Interviewer: The target is a UmuC domain-containing protein from Paracoccaceae: MARWLLSIWLPRLASDVSLRGCPVEGPFALTLRASNAEQLHCLNEAASHAGLHRGMPLVDARAICPCLSTRPADPAREASALEALRRWASRYGPHAAKDGSDGLIVDVSGVPHLFGGEAELLADVEARLDRVEERDRRDAG

The starting nanobody, numbered sequentially along its chain, is: QVQLQESGGGLVQPGGSLRLSCAASGSDISDDMMGWYRQPPGKQREWVATILGKYFIRYADSVKGRFAISRDNAKNTVYLQMNDLKPEDTAVYYCNADGGPGISWGQGTQVTVSS

Backbone model:
Amino acid sequence: MARWLLSIWLPRLASDVSLRGCPVEGPFALTLRASNAEQLHCLNEAASHAGLHRGMPLVDARAICPCLSTRPADPAREASALEALRRWASRYGPHAAKDGSDGLIVDVSGVPHLFGGEAELLADVEARLDRVEERDRRDAG
Amino acid sequence: QVQLQESGGGLVQPGGSLRLSCAASGSDISDDMMGWYRQPPGKQREWVATILGKYFIRYADSVKGRFAISRDNAKNTVYLQMNDLKPEDTAVYYCNADGGPGISWGQGTQVTVSS
Repeated sequence: MARWLLSIWLPRLASDVSLRGCPVEGPFALTLRASNAEQLHCLNEAASHAGLHRGMPLVDARAICPCLSTRPADPAREASALEALRRWASRYGPHAAKDGSDGLIVDVSGVPHLFGGEAELLADVEARLDRVEERDRRDAG
Repeated sequence: QVQLQESGGGLVQPGGSLRLSCAASGSDISDDMMGWYRQPPGKQREWVATILGKYFIRYADSVKGRFAISRDNAKNTVYLQMNDLKPEDTAVYYCNADGGPGISWGQGTQVTVSS
């Protein structure tokens, strides 16, 4: 009765989508208004290294990192991007579902043997996602 | 079973432009991860660009800023706009479709960049 569930998490999905067409050097975050305050919604790696995190109020983030560049988040675009990935992920199982705004869960219970085992399935997933995710991020000027 | 046909290759001078097309038939490619690859003379096939949906677009470093992948789902077609072409871009260019039961490849179109 055990199920094999594959969890795909894209913590920088929103920031990658935003930076693709208009790159920014240095610490960068998307902002979203929540609970009557602007908060960090998604960050690039430079912002994370500066000590910033998702959910942090923007005021606090600017106190820590005055050089932080920001843009408003676009939840509709994020949802559209994640939906495209969900539809494609059906190649790994009949039930692929969104997990929040930046992840997927895929039921792969009958699938690993088609790829030569679990490790091979994971390697295939990673290879394909490397074609859609920016792994070697660029801080462009 | 999707079938892919590349077109738009040819001979062009350095600095020139070409637009490649990859027309799909037999099934809809709207949900597929579509890609362009190239095989330079005497070398292995190498990745050039990938598109999934509207927003997932990636390029190999060697073509970033010069090439642009796009898709028109109504025409079931993927494009590669190639600008500022260099002799090292000379290759047979292939598109592929990654979705459903397997990866489908086109037959390729020759691009030659020469003086």

Designer: Every structure and outcome here is computed rather than measured, so anything said about binding is a prediction.

Interviewer: The first trial is L52T+I103T. How does it fare?

Designer: It scores far below the starting design, which remains the current lead. The binder's Leu52, in CDR2, rests against the target's Leu85, Trp88 and Val132, while Ile103, in CDR3, lies against target Arg128. With threonine at both, no reliable binding arrangement emerges. Smaller, more polar side chains probably cover these surfaces less well.

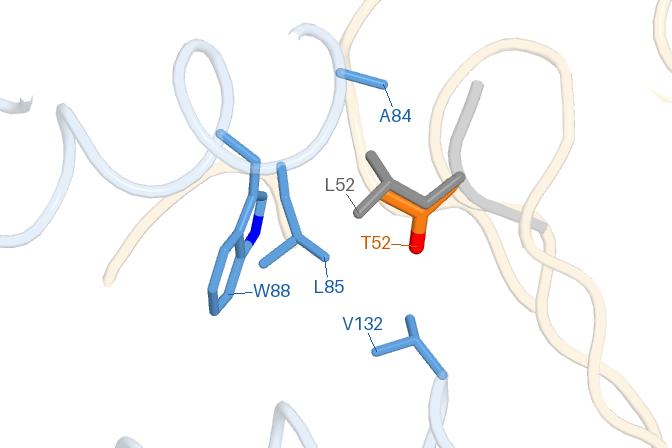
L52T laid onto the earlier pose near target Leu85, Trp88 and Val132, with the old side chain gray, the new one orange and target residues blue. Dashes in these pictures mark polar contacts in a single prediction; only those that persist from model to model count as bonds in the text.

Interviewer: What about D31L+F56Y?

Designer: That scores far below the current lead, and its placement is uncertain. In CDR1, the binder's Asp31 forms a salt bridge with target Arg87, which leucine cannot do. In CDR2, Phe56 sits among the target's Leu13, Ala81, Leu85 and Val132, where tyrosine's hydroxyl might lack a polar partner. Either swap could be responsible.

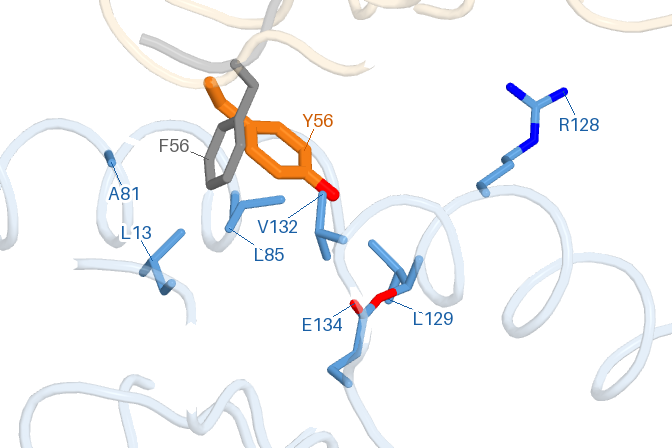
F56Y with target Leu13, Ala81, Leu85 and Val132.

Interviewer: And G53D+D98Y?

Designer: The pair scores far below the current lead, with no dependable model of the complex. The binder's Gly53, in CDR2, only grazes target Ala84, and aspartate may be too large or too charged there. Tyrosine at CDR3 position 98 also gives up Asp98's salt bridges with the target's Arg91 and Arg128.

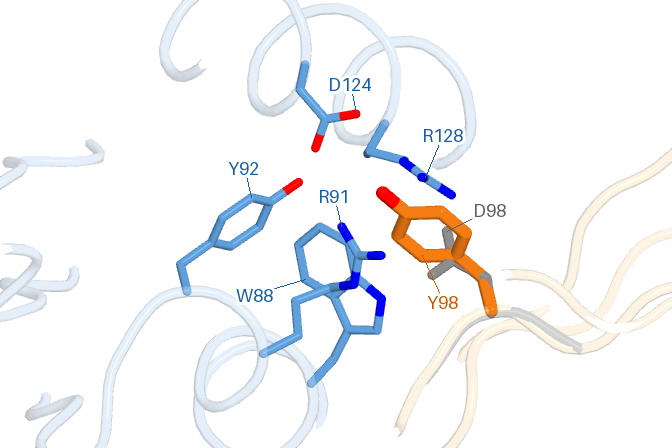
D98Y laid onto the earlier pose near target Trp88, Arg91 and Arg128.

Interviewer: How does D98N+I103D do?

Designer: It scores above the starting design and becomes the current lead. The binder's Asn98 gives up aspartate's salt bridges but keeps the backbone hydrogen bond with target Trp88, adds hydrogen bonds to Trp88 and Arg91, and lies against Arg91 and Arg128. At binder position 103, a nonpolar contact with Arg128 becomes a salt bridge. In effect the negative charge moves along CDR3, which seems to suit this arginine-rich patch, though neither swap can be credited alone.

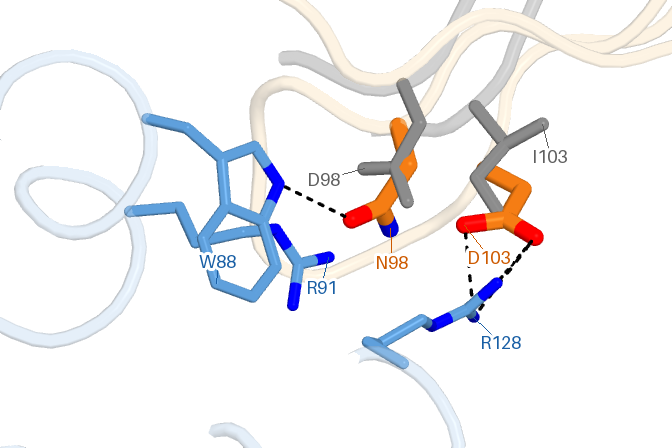
D98N+I103D with target Trp88, Arg91 and Arg128.

Interviewer: With those carried forward, what does D31N+D103N give?

Designer: A design that scores far below the current lead and cannot be placed with confidence. Asparagine is about the size of aspartate but neutral, so the binder can no longer form salt bridges from position 31 to target Arg87 or from 103 to Arg128. That suggests charge matters at one or both sites.

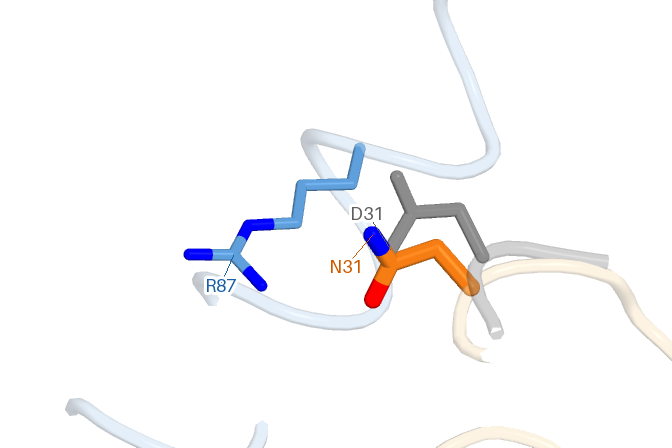
D31N laid onto the earlier pose beside target Arg87.

Interviewer: Next is D31S+R58L.

Designer: This scores far below the current lead, without a trustworthy pose. Serine removes the binder's charge opposite target Arg87. In CDR2, Arg58 lies along the target's Arg131 and Val132, with acidic residues nearby, and leucine has neither its reach nor its positive charge. Both losses could contribute.

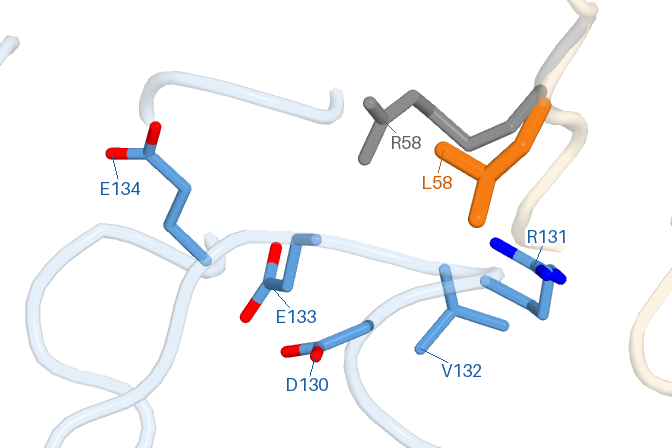
R58L laid onto the earlier pose near target Asp130, Arg131, Val132 and Glu133.

Interviewer: Where does F56Y+R58N land?

Designer: It scores far below the current lead, and the prediction settles on no clear arrangement. Tyrosine again brings a hydroxyl to the hydrophobic site of the binder's Phe56, while asparagine shortens the side chain that meets target Arg131 and Val132. Both designs containing F56Y fare poorly, but each has another suspect swap.

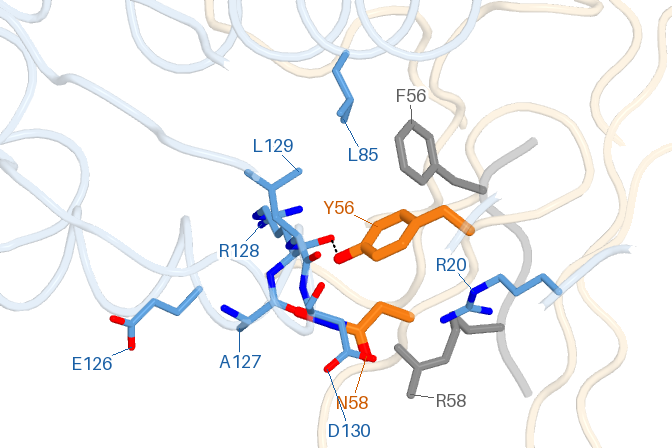
F56Y+R58N with target residues including Arg20, Leu85, Arg128 and Asp130.

Interviewer: What happens with Y55P+I57W?

Designer: It scores below the current lead. In CDR2, the binder's Tyr55 spans the target's Val17, Arg77, Ser80 and Ala81 and makes a backbone hydrogen bond with Arg20. Proline keeps only the Val17 and Ala81 contacts. Next to it, Trp57 lies against Arg20 as isoleucine did and adds a backbone hydrogen bond there. Elsewhere, binder Asn98 gains a backbone hydrogen bond with target Arg91, and Leu52 loses touch with target Val132. The smaller footprint at 55 plausibly outweighs the gains.

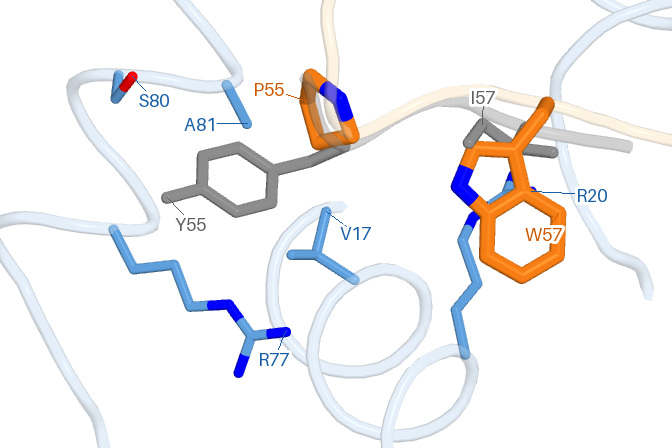
Y55P+I57W with target Val17, Arg20, Arg77, Ser80 and Ala81.

Interviewer: And D31E+G99N?

Designer: That one scores far below the current lead. The binder's Glu31 keeps the salt bridge with target Arg87, and Asn99 in CDR3 only brushes Arg91, as glycine did. Binder Arg58 even gains a salt bridge with target Glu134. The contacts don't explain the drop.

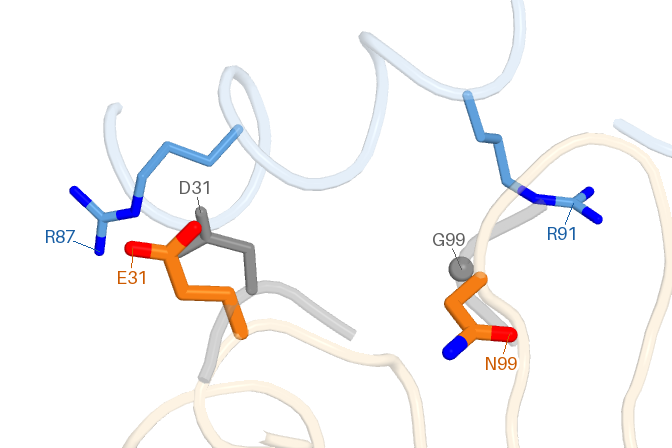
D31E+G99N with target Arg87 and Arg91.

Interviewer: How about L52F+Y55F?

Designer: The variant scores far below the current lead. The binder's Phe52 still meets target Leu85 and Trp88 but trades Val132 for Ala84. Phe55 keeps tyrosine's packing and loses the hydrogen bond with the Arg20 backbone. Binder Met33 and Asn98 also stop packing against target Arg128, although Asp103 gains a salt bridge with Arg91. The larger ring at 52 may shift the fit, and the missing hydroxyl at 55 may add to the cost.

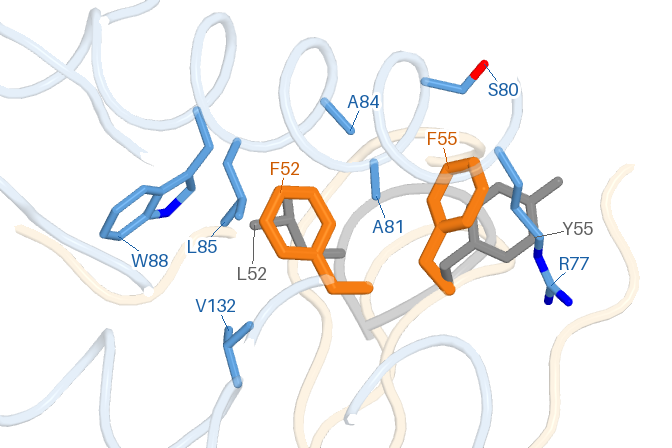
L52F+Y55F with target Arg77, Ala81, Ala84, Leu85, Trp88 and Val132.

Interviewer: What comes of T50Q+D103N?

Designer: It scores far below the current lead, with no convincing placement. The binder's Thr50, in CDR2, sits against target Arg131, where the longer glutamine may not fit. Asn103 once more removes the charge that pairs with target Arg128, a loss shared with the earlier D31N+D103N design.

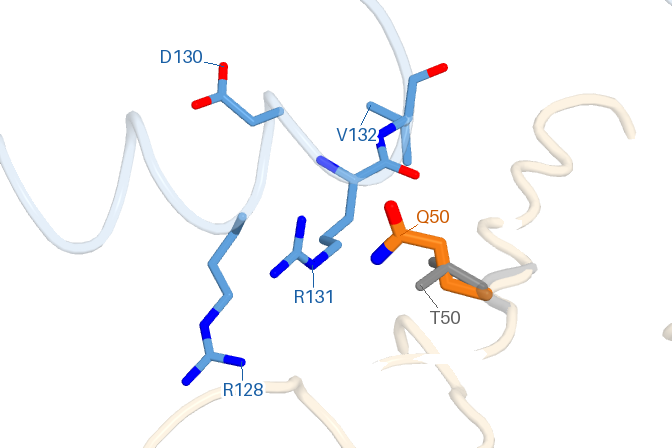
T50Q laid onto the earlier pose near target Arg128, Arg131 and Val132.

Interviewer: Now Y55N+R58Y?

Designer: Together they score far below the current lead, and the pose is unreliable. Asparagine is probably too small to cover the target surface under the binder's Tyr55, including Val17, Arg77 and Ala81. At 58, a rigid neutral ring replaces the flexible charged chain beside target Arg131 and Val132.

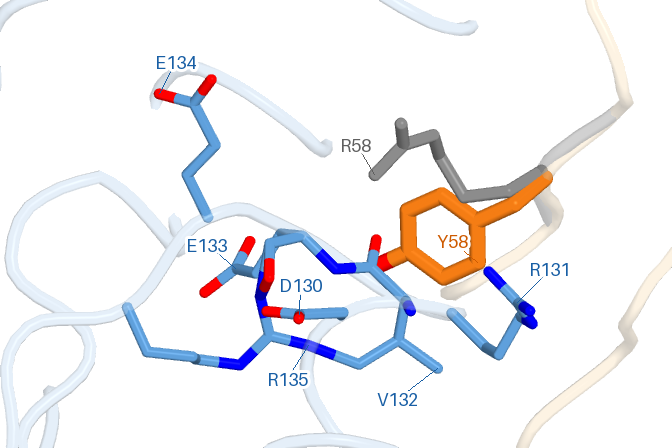
R58Y laid onto the earlier pose near target Asp130, Arg131, Val132 and Glu133.

Interviewer: What does G53A+I57W do?

Designer: It scores above the current lead and takes its place. The binder's Ala53 only skims target Ala84, as glycine did. Trp57 stays against target Arg20 and adds a backbone hydrogen bond, while binder Leu52 loses its contact with target Val132. A broad aromatic ring often sits well on arginine, and alanine may steady the loop, but their shares can't be separated. Since I57W appears here with Tyr55 intact, proline looks the likelier problem in Y55P+I57W.

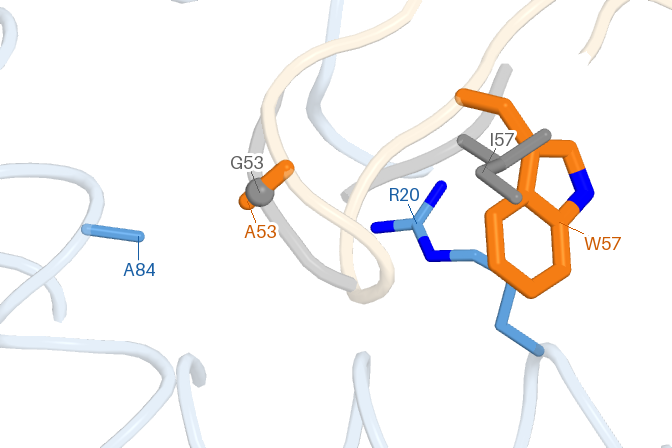
G53A+I57W with target Arg20 and Ala84.

Interviewer: From that design, how does D32Y+G99A fare?

Designer: It scores far below the current lead and yields no dependable complex. The binder's Asp32, in CDR1, has no consistent target contact, and Gly99 only grazes target Arg91, so contacts explain little. Loop shape may be involved, as both designs that replace Gly99 do poorly.

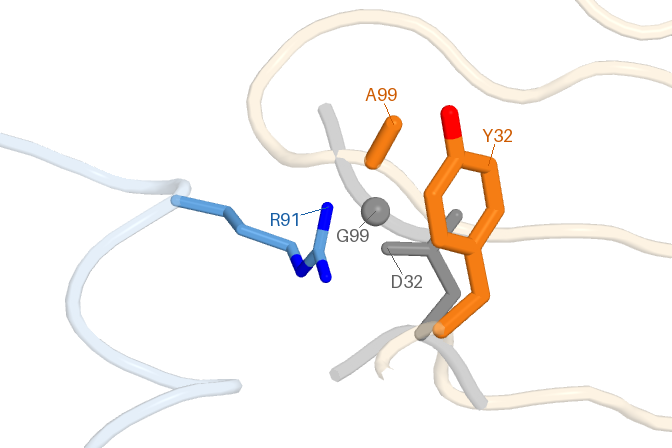
D32Y+G99A with target Arg91.

Interviewer: And Y55L+N98E?

Designer: This pair scores below the current lead. Of Tyr55's contacts, the binder's Leu55 keeps only target Ala81. Glu98 loses asparagine's hydrogen bonds with target Trp88 and Arg91 and makes only glancing contact with Arg91 and Arg128, so a negative charge alone seems insufficient there. Binder Leu52 also loses target Leu85. Contact thins in both loops, which probably explains the decline.

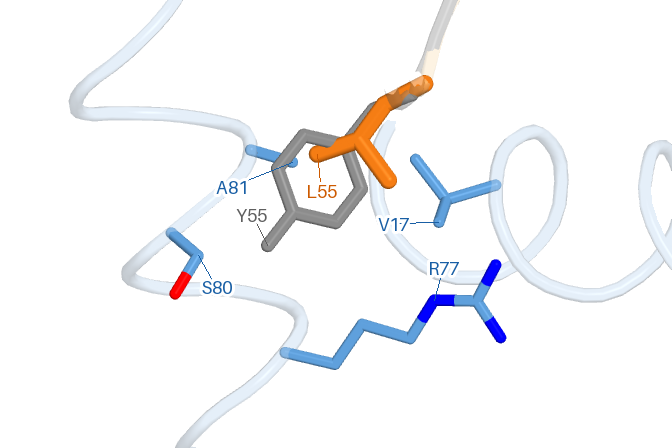
Y55L with target Val17, Arg77, Ser80 and Ala81.

Interviewer: What about M33I+R58N?

Designer: It scores far below the current lead, with no clear binding arrangement. The binder's Met33, in CDR1, reaches the target's Trp88, Arg128 and Val132, which the shorter, branched isoleucine may not manage. In the current lead, Arg58 lies against target Arg131, forms a salt bridge with Asp130 and hydrogen bonds to the backbone of Asp130 and Glu133. Asparagine is unlikely to reproduce that network.

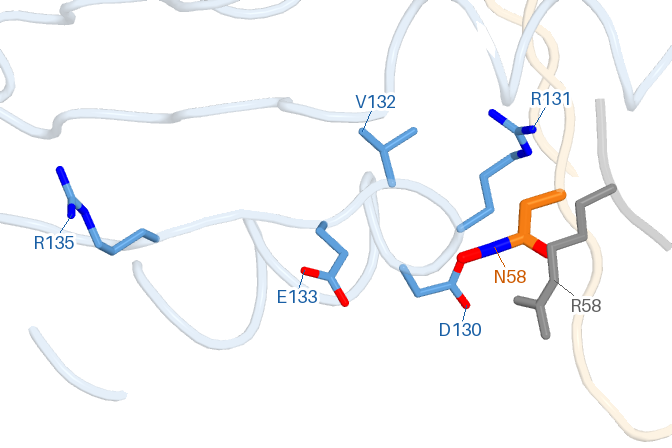
R58N with target Asp130, Arg131, Val132 and Glu133.

Interviewer: Which design is best overall?

Designer: The one carrying G53A+I57W+D98N+I103D, which scores far above the start, with moderate confidence in its predicted interface. Its sequence is: QVQLQESGGGLVQPGGSLRLSCAASGSDISDDMMGWYRQPPGKQREWVATILAKYFWRYADSVKGRFAISRDNAKNTVYLQMNDLKPEDTAVYYCNANGGPGDSWGQGTQVTVSS

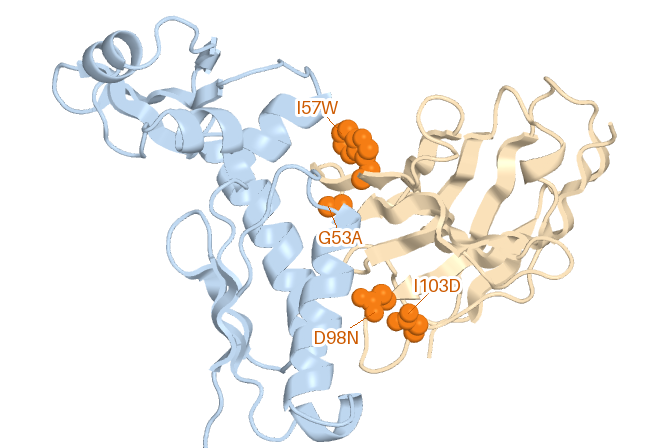
The whole final complex, with the target pale blue, the binder pale orange and side chains that differ from the start as orange spheres.

Interviewer: So what does this target want from a binder?

Designer: The predictions favor a hydrophobic center bordered by partners for the target's arginines. The binder's Met33, Leu52 and Phe56 cover helical surface including target Leu13, Leu85, Trp88 and Val132. Tyr55 supplies a broad ring and a hydrogen bond to the backbone of target Arg20, with Trp57 also against that arginine and a small alanine at 53.

Around that center, they favor aspartates at binder positions 31 and 103, the first facing target Arg87 and the second Arg91 and Arg128. Position 98 suits asparagine, hydrogen bonding to target Trp88 and Arg91. Position 58 suits a long positive side chain reaching target Asp130, while binder Thr50 and framework Trp47 rest against target Arg131. In CDR3, Gly100 makes a backbone hydrogen bond with target Arg91, and Pro101 meets target Leu114.

They disfavor neutralizing those aspartates, replacing Tyr55, Arg58 or Gly99, and adding polarity or changing size in the hydrophobic center. Because every trial pairs its swaps, each single-position preference remains an inference.